# Designing a minibinder against a methyltransferase domain protein

The target is a bacterial methyltransferase type 11 domain-containing protein.

Target sequence: MFFIYIGLCIAFYFWFSHYLSYNVLKKMIIRRNKWDLNICCGKTDGGGVNVDIIQHADLPNFRIVDNIYKLPFENKQFDRVLCSHTIEHVDDPQRFLNEMMRVGTDVTVILPPIWDVTAAFNIFEHRWLFLTIKKEYHNQLPKCIKLPGAEYVQRRWGQVKKA

Starting binder: QPFSRRQLRFYRRRFLLFLFLDFFFSDDDSGAGYQREFIVEDPDGNEVVFIREERRGRIRYYIIIRPRR

Modelled complex:
């Protein structure tokens, strides 16, 4: 009885925190603005130009880009740039941020905070653990470390083709 | 060559595990990744690769079996 109750509480926390992070807070931040450029857009329309390395959904104003570190745009071509739940996947987060800041004036990065345990410690898909309780950053990134064990696990299990 | 019942049970169990991990640990709306793999060795030493591939909003699951030498 006692261990079953604890297990259910832990499972509920994992589900609820992830739901709050990805379905509530992320969407609230995205809805605040119309985004001139939405980088690695997935299935989300930012309201302006949507770009990704593959097409995940049928979005308006969509373009494929093949190098996130060298975007096919001019310096400061865009005012508001959105990058949602992508930075934790990439090989060089600061280099990616620098390129986004080259093409845009105000880069908003949405990332998984440490309390979203399901996402923050996702060794199957993420490369980085961001040491933060905030989901939203502007033209900057919080401290991060390589997610322990993720590189080893992902050689055989997980997301093997990515940006 | 036909697969033994032991091999088919192994593949089914590992495929179900792959689907379970995909369901609970996938963050598909990130846009950063497009292919997940789970590579295991079956009891006969073959390399078995379970693949989830996304292309143009369509998701395909498939298995590649590579005999060891």
């Amino acid at each position: 009885m006692f261990f079953i109750y604890i297990g259910l509480c832990i499972a509920f926390y994992f589900w609820f925190s992830h739901y709050l992070s990805y379905n509530v807070l992320k969407k609230m931040i995205i809805r605040r603005n119309k985004w001139d450029l939405n980088i690695c857009c997935g299935k989300t329309d930012g309201g302006g130009v949507n770009v990704d390395i593959i097409q995940h959904a049928d979005l308006p104003n969509f373009r494929i880009v093949d190098n996130i570190y060298k975007l096919p745009f001019e310096n400061k071509q865009f005012d508001r740039v959105l990058c949602s739940h992508t930075i934790e996947h990439v090989d060089d987060p600061q280099r990616f941020l620098n390129e986004m800041m080259r093409v845009g004036t105000d880069v908003t990065v949405i990332l998984p905070p440490i309390w979203d345990v399901t996402a923050a410690f996702n060794i199957f898909e993420h490369r980085w653990l961001f040491l933060t309780i905030k989901k939203e950053y502007h033209n900057q990134l919080p401290k991060c470390i390589k997610l322990p064990g993720a590189e080893y696990v992902q050689r055989r299990w997980g997301q093997v083709k990515k940006a | 060559q036909p697969f033994s019942r032991r091999q088919l049970r192994f593949y089914r169990r590992r495929f179900l595990l792959f689907l379970f991990l995909d369901f609970f640990f996938s963050d598909d709306d990130s846009g950063a990744g497009y292919q997940r793999e789970f590579i295991v060795e079956d009891p006969d030493g073959n390399e078995v690769v379970f693949i989830r591939e996304e292309r143009r909003g369509r998701i395909r699951y498939y298995i590649i079996i590579r005999p060891r030498r």

All structures and binding changes here are computed predictions, not measurements.

## E37Q

The binder's E37Q variant is predicted to bind about as well as the starting design, which remains the baseline. Both residues pair with the backbone of target G158 and touch target V160. Glutamine adds a hydrogen bond to the backbone of target R155, without evident benefit.

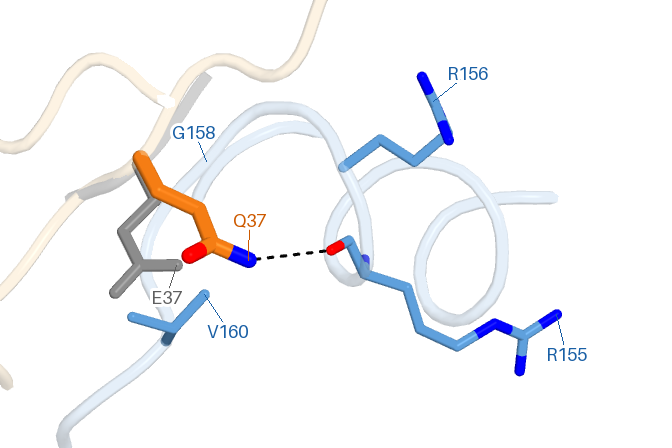
E37Q, with the old side chain gray, the new one orange, and target R155, R156, G158 and V160 blue. Each close-up shows one of several predicted models, with close polar atoms joined by dashes; only those that persist from model to model count as bonds in the text.

## D28E

When D28E is introduced, the modelled complex is about as tight, and the baseline stands. This loop aspartate has no stable target contact, and the glutamate cannot be placed reliably.

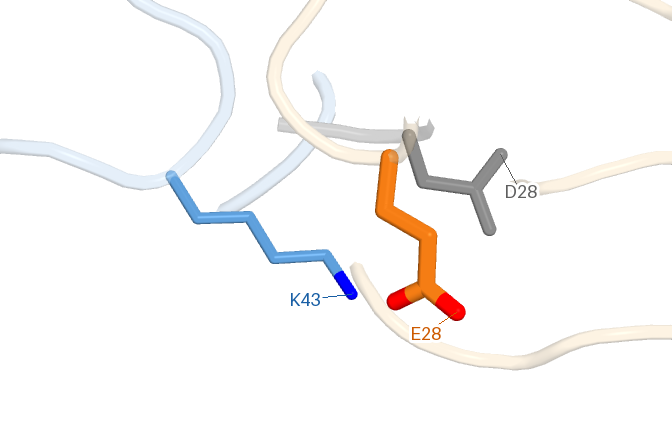
D28E beside target K43.

## A32F

Consider A32F, which is predicted to improve binding and becomes the baseline. In this loop, alanine touches target T86 and H89. Phenylalanine also reaches target I53, V90, Q159 and K161, and rests against A163. Filling this pocket apparently outweighs the loss of backbone hydrogen bonds to target K161 and A163.

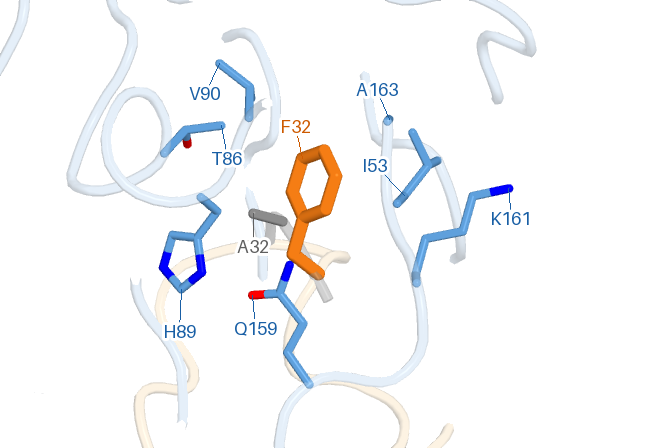
A32F among target I53, T86, H89, V90, Q159, K161 and A163.

## F38M

F38M: no appreciable change in predicted binding, so F38 stays. Both side chains lie against target W157, suggesting that this strand position does not require a ring.

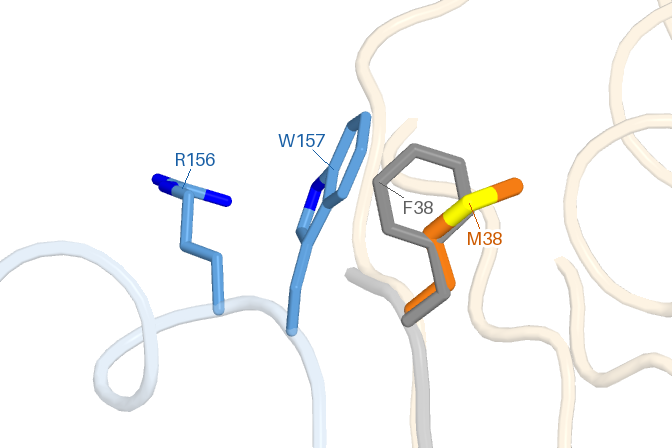
F38M beside target R156 and W157.

## L21Q+S26A+Y34L

The L21Q+S26A+Y34L variant is predicted to bind far worse than the baseline. Before the change, binder L21 contacts target F124 and W157, S26 grazes target E125, and Y34 meets target I54 and K161. The replacements all have uncertain positions. A polar glutamine may suit the aromatic patch poorly, but the mutations' effects cannot be separated.

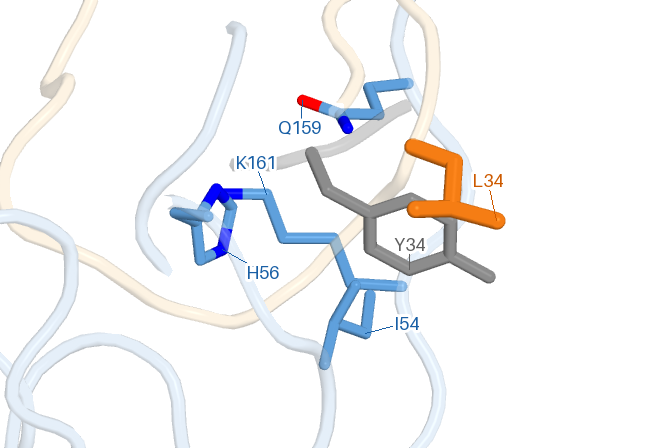
Y34L with target I54, H56, Q159 and K161.

## S30E

With S30E, the predicted complex is weaker. The serine's backbone hydrogen-bonds to target H56, while the model cannot settle where glutamate sits. A longer, charged side chain may not fit this loop.

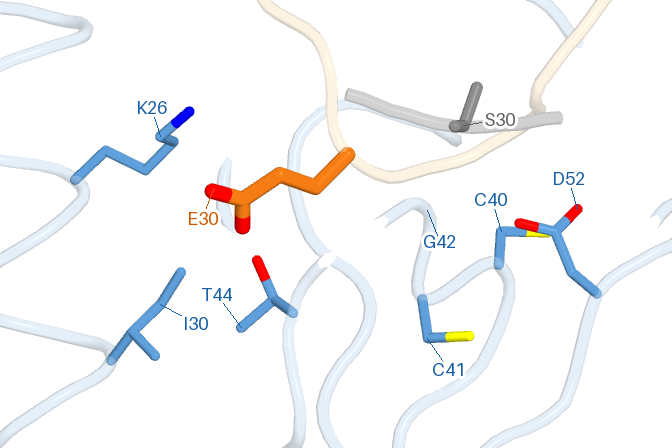
S30E near target K26, C40, G42 and D52.

## F18M+F25M+F38Y

Take F18M+F25M+F38Y, which is expected to worsen binding. Binder position 18 has no lasting contact either way, and Y38 still touches target W157. M25 stays against target N122 and F124 but loses the backbone hydrogen bond to N122. That loss may contribute, though no mutation is isolated, and a new salt bridge from binder D28 to target K26 does not rescue the variant.

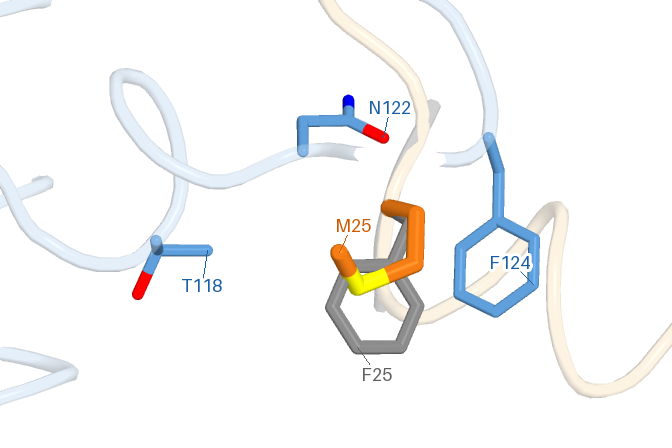
F25M with target T118, N122 and F124.

## D22S

D22S: essentially unchanged computed binding, and the baseline is kept. Neither residue at this helix position steadily engages the target, which probably explains the tolerance.

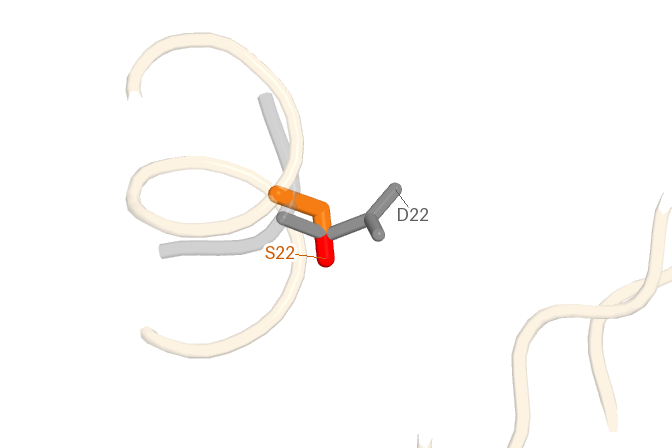
D22S, with no target residue close enough to draw.

## L21V

The L21V variant is a better predicted binder than the baseline and replaces it. Like leucine, valine touches target F124 and W157, and binder L17, a helical turn away, now reaches W157 too. The shorter side chain may let the helix settle more snugly on these rings.

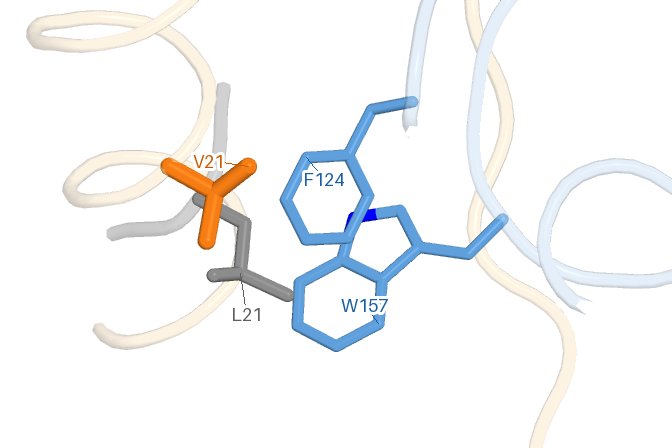
L21V beside target F124 and W157.

## F38M in the L21V background

When F38M is introduced again, the modelled complex is about as tight, and F38 is retained. Methionine once more preserves the contact with target W157.

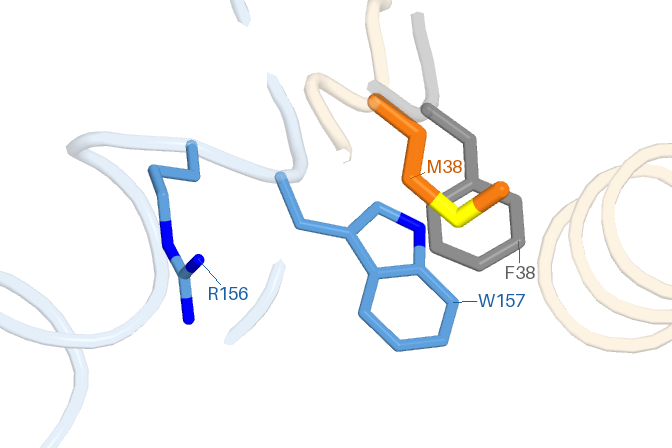
F38M with target R156 and W157.

## F32Y

Consider F32Y, which sharply worsens predicted binding. Tyrosine keeps target T86 and H89 but loses I53, V90, Q159, K161 and A163. Its binder neighbors suffer too: S30 leaves target C40, and G31 loses its backbone hydrogen bond to target D52. The pocket probably cannot accommodate the added hydroxyl, which needs both room and a polar partner.

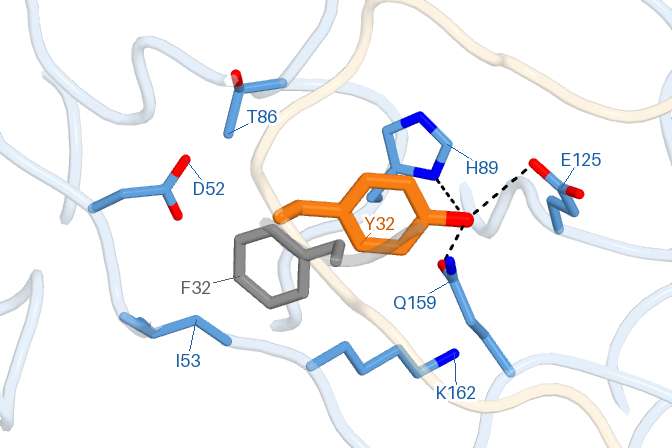
F32Y among target D52, I53, T86, H89 and Q159.

## L17Q+F32I+F38V

L17Q+F32I+F38V: a much poorer predicted binder. Q17 and V38 still touch target W157. I32 gains target C40 and K162 but gives up I53, V90, Q159 and K161, and the same neighboring loop contacts vanish as with F32Y. The resemblance points to position 32, although the other mutations may contribute.

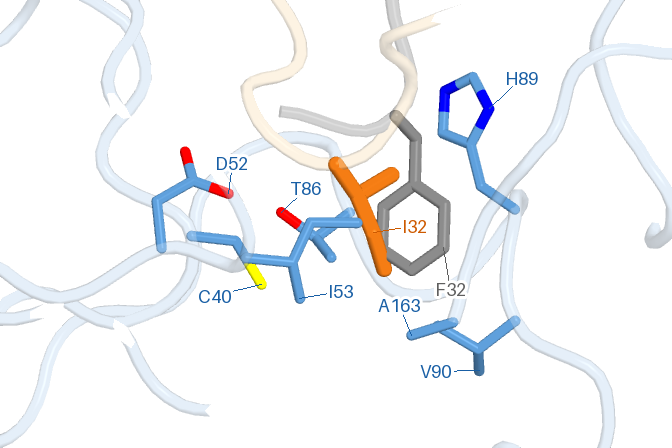
F32I among target C40, I53, T86, H89, V90 and A163.

## D27I+E37Q+E54I

The D27I+E37Q+E54I variant is predicted to bind far better and becomes the baseline. Binder D27 hydrogen-bonds to target Y22 and H126 but lies near the target's acidic E88 and E125. Isoleucine instead nestles against target H18, Y22 and A119. Binder D28 takes over the hydrogen bonds, along with the acidic neighbors, so added nonpolar packing seems a likelier explanation than relief of repulsion.

Binder Q37 keeps its strand pairing, and binder I54 still touches target H56 while giving up the glutamate's salt bridge to target K43. E37Q alone is neutral in the starting design, but here the gain can be credited only to the combination.

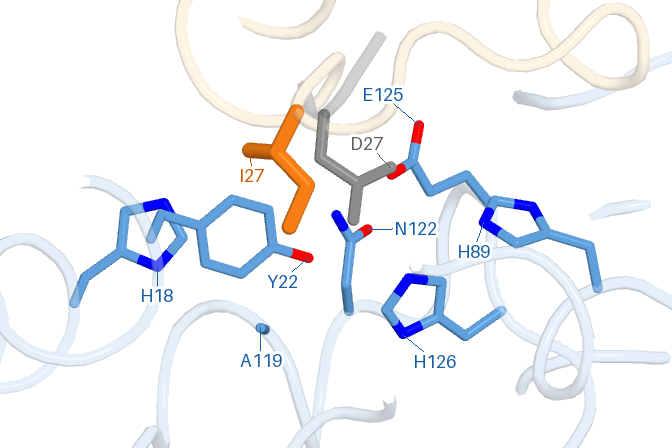
D27I with target H18, Y22, A119, E125 and H126.

## Q37V

Introducing Q37V weakens the predicted complex. Valine keeps the contacts with target G158 and V160, so the local picture does not explain the result. Farther away, binder F32 loses target C40 and I68, possibly reflecting a shift in the binder's seating.

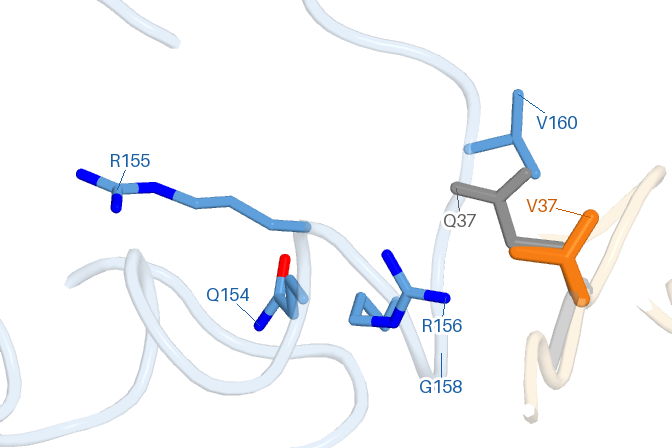
Q37V near target R155, R156, G158 and V160.

## I27V

Now take I27V, which leaves predicted binding about the same, so I27 stays. Valine loses target A119 but keeps H18, Y22 and the backbone hydrogen bond to E125. The reach to A119 appears dispensable.

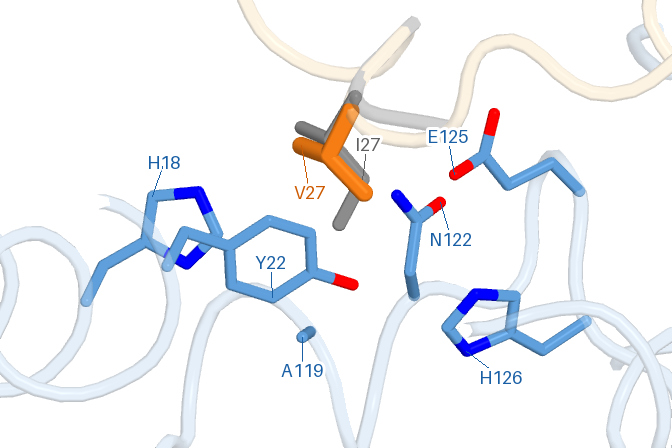
I27V with target H18, Y22, A119 and E125.

## D29A

D29A: a large drop in predicted binding. The aspartate lies against target G42 and hydrogen-bonds to the backbone of target K43. Alanine loses both contacts and bonds through its backbone to target H56 instead, while binder S30 leaves target C40. The carboxylate probably holds the loop in place as a methyl group cannot.

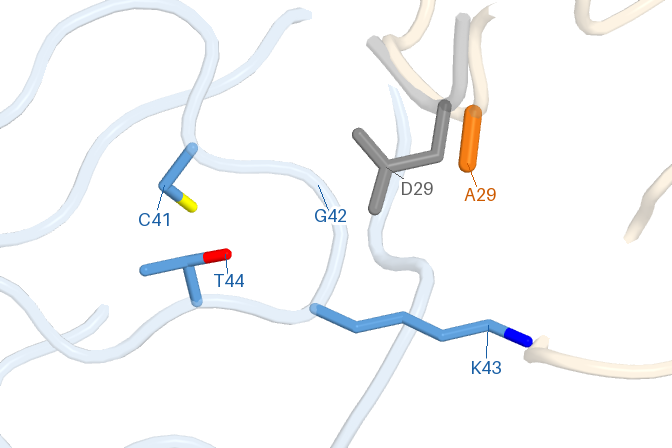
D29A beside target C41, G42, K43 and T44.

## I39A

The I39A variant is expected to bind worse than the baseline. Backbone pairing with target R156 survives, but binder L17 and V21 both lose target W157. The bulk of isoleucine on the strand may help support the helix's contacts.

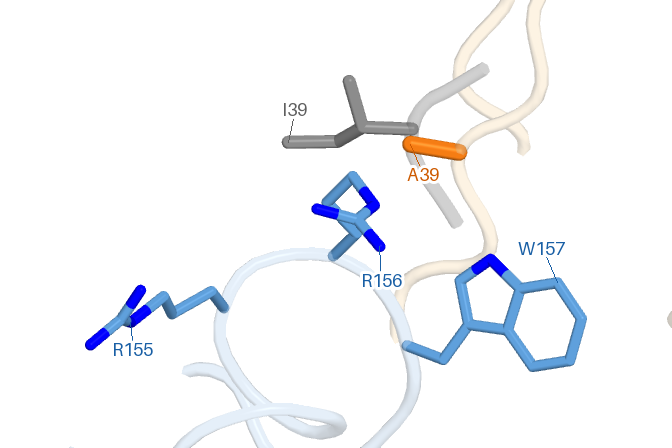
I39A with target R155, R156 and W157.

## S26V+Q37Y+R55K

When S26V+Q37Y+R55K is introduced, the modelled complex is far weaker. V26, like serine, only brushes target E125. Y37 spreads along target R156 through V160 and hydrogen-bonds to the backbone of target Q154, while K55 loses the arginine's contact with target I54. Binder F25, D28 and F32 also shed some packing. More contact at one position need not improve the whole, and which mutation is responsible remains unclear.

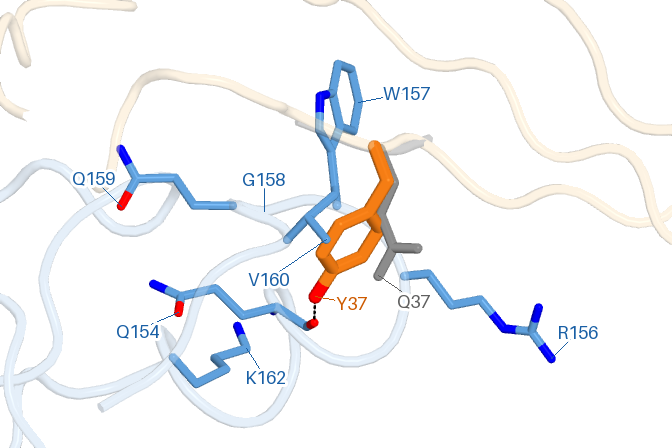
Q37Y along target Q154, R156, W157, G158, Q159 and V160.

## The final design: L21V+D27I+A32F+E37Q+E54I

The best design carries these mutations and is predicted to bind far better than the start, with a confidently modelled interface.

Final binder: QPFSRRQLRFYRRRFLLFLFVDFFFSIDDSGFGYQRQFIVEDPDGNEVVFIREIRRGRIRYYIIIRPRR

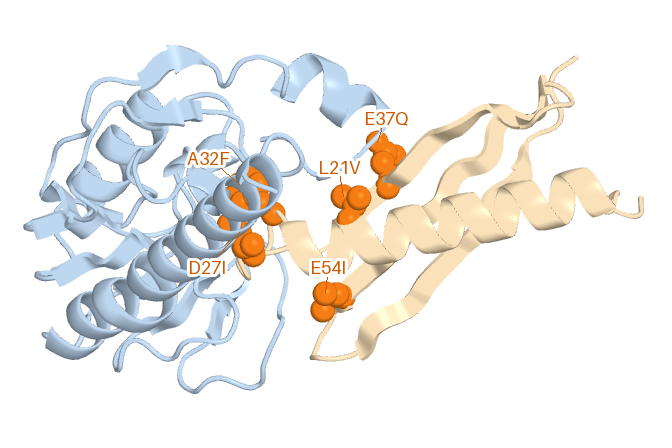
The final complex, with the target pale blue, the binder pale orange and the mutated side chains as orange spheres.

## What this target wants from a binder

The predictions favor a closely fitted loop at binder positions 27 to 32. Phenylalanine at 32 fills the pocket around target I53, T86, H89 and V90, and aspartate at 29 holds the backbone of target K43. Isoleucine or valine serves at 27, against target H18 and Y22, with binder D28 supplying hydrogen bonds nearby.

Binder strand positions 35, 37 and 39 pair with the backbone of target V160, G158 and R156, yet side chains still matter. The predictions favor glutamine or glutamate at 37 and isoleucine over alanine at 39. Target F124 and W157 appear to suit hydrophobic partners: valine at binder position 21, and phenylalanine or methionine at 38.

The predictions argue against tyrosine at binder position 32, glutamate at 30, valine at 37, and trimming 29 or 39 to alanine. Glutamine at 21, methionine at 25, isoleucine at 32 and tyrosine at 37 also deserve caution, though the evidence against them comes only from combined mutations.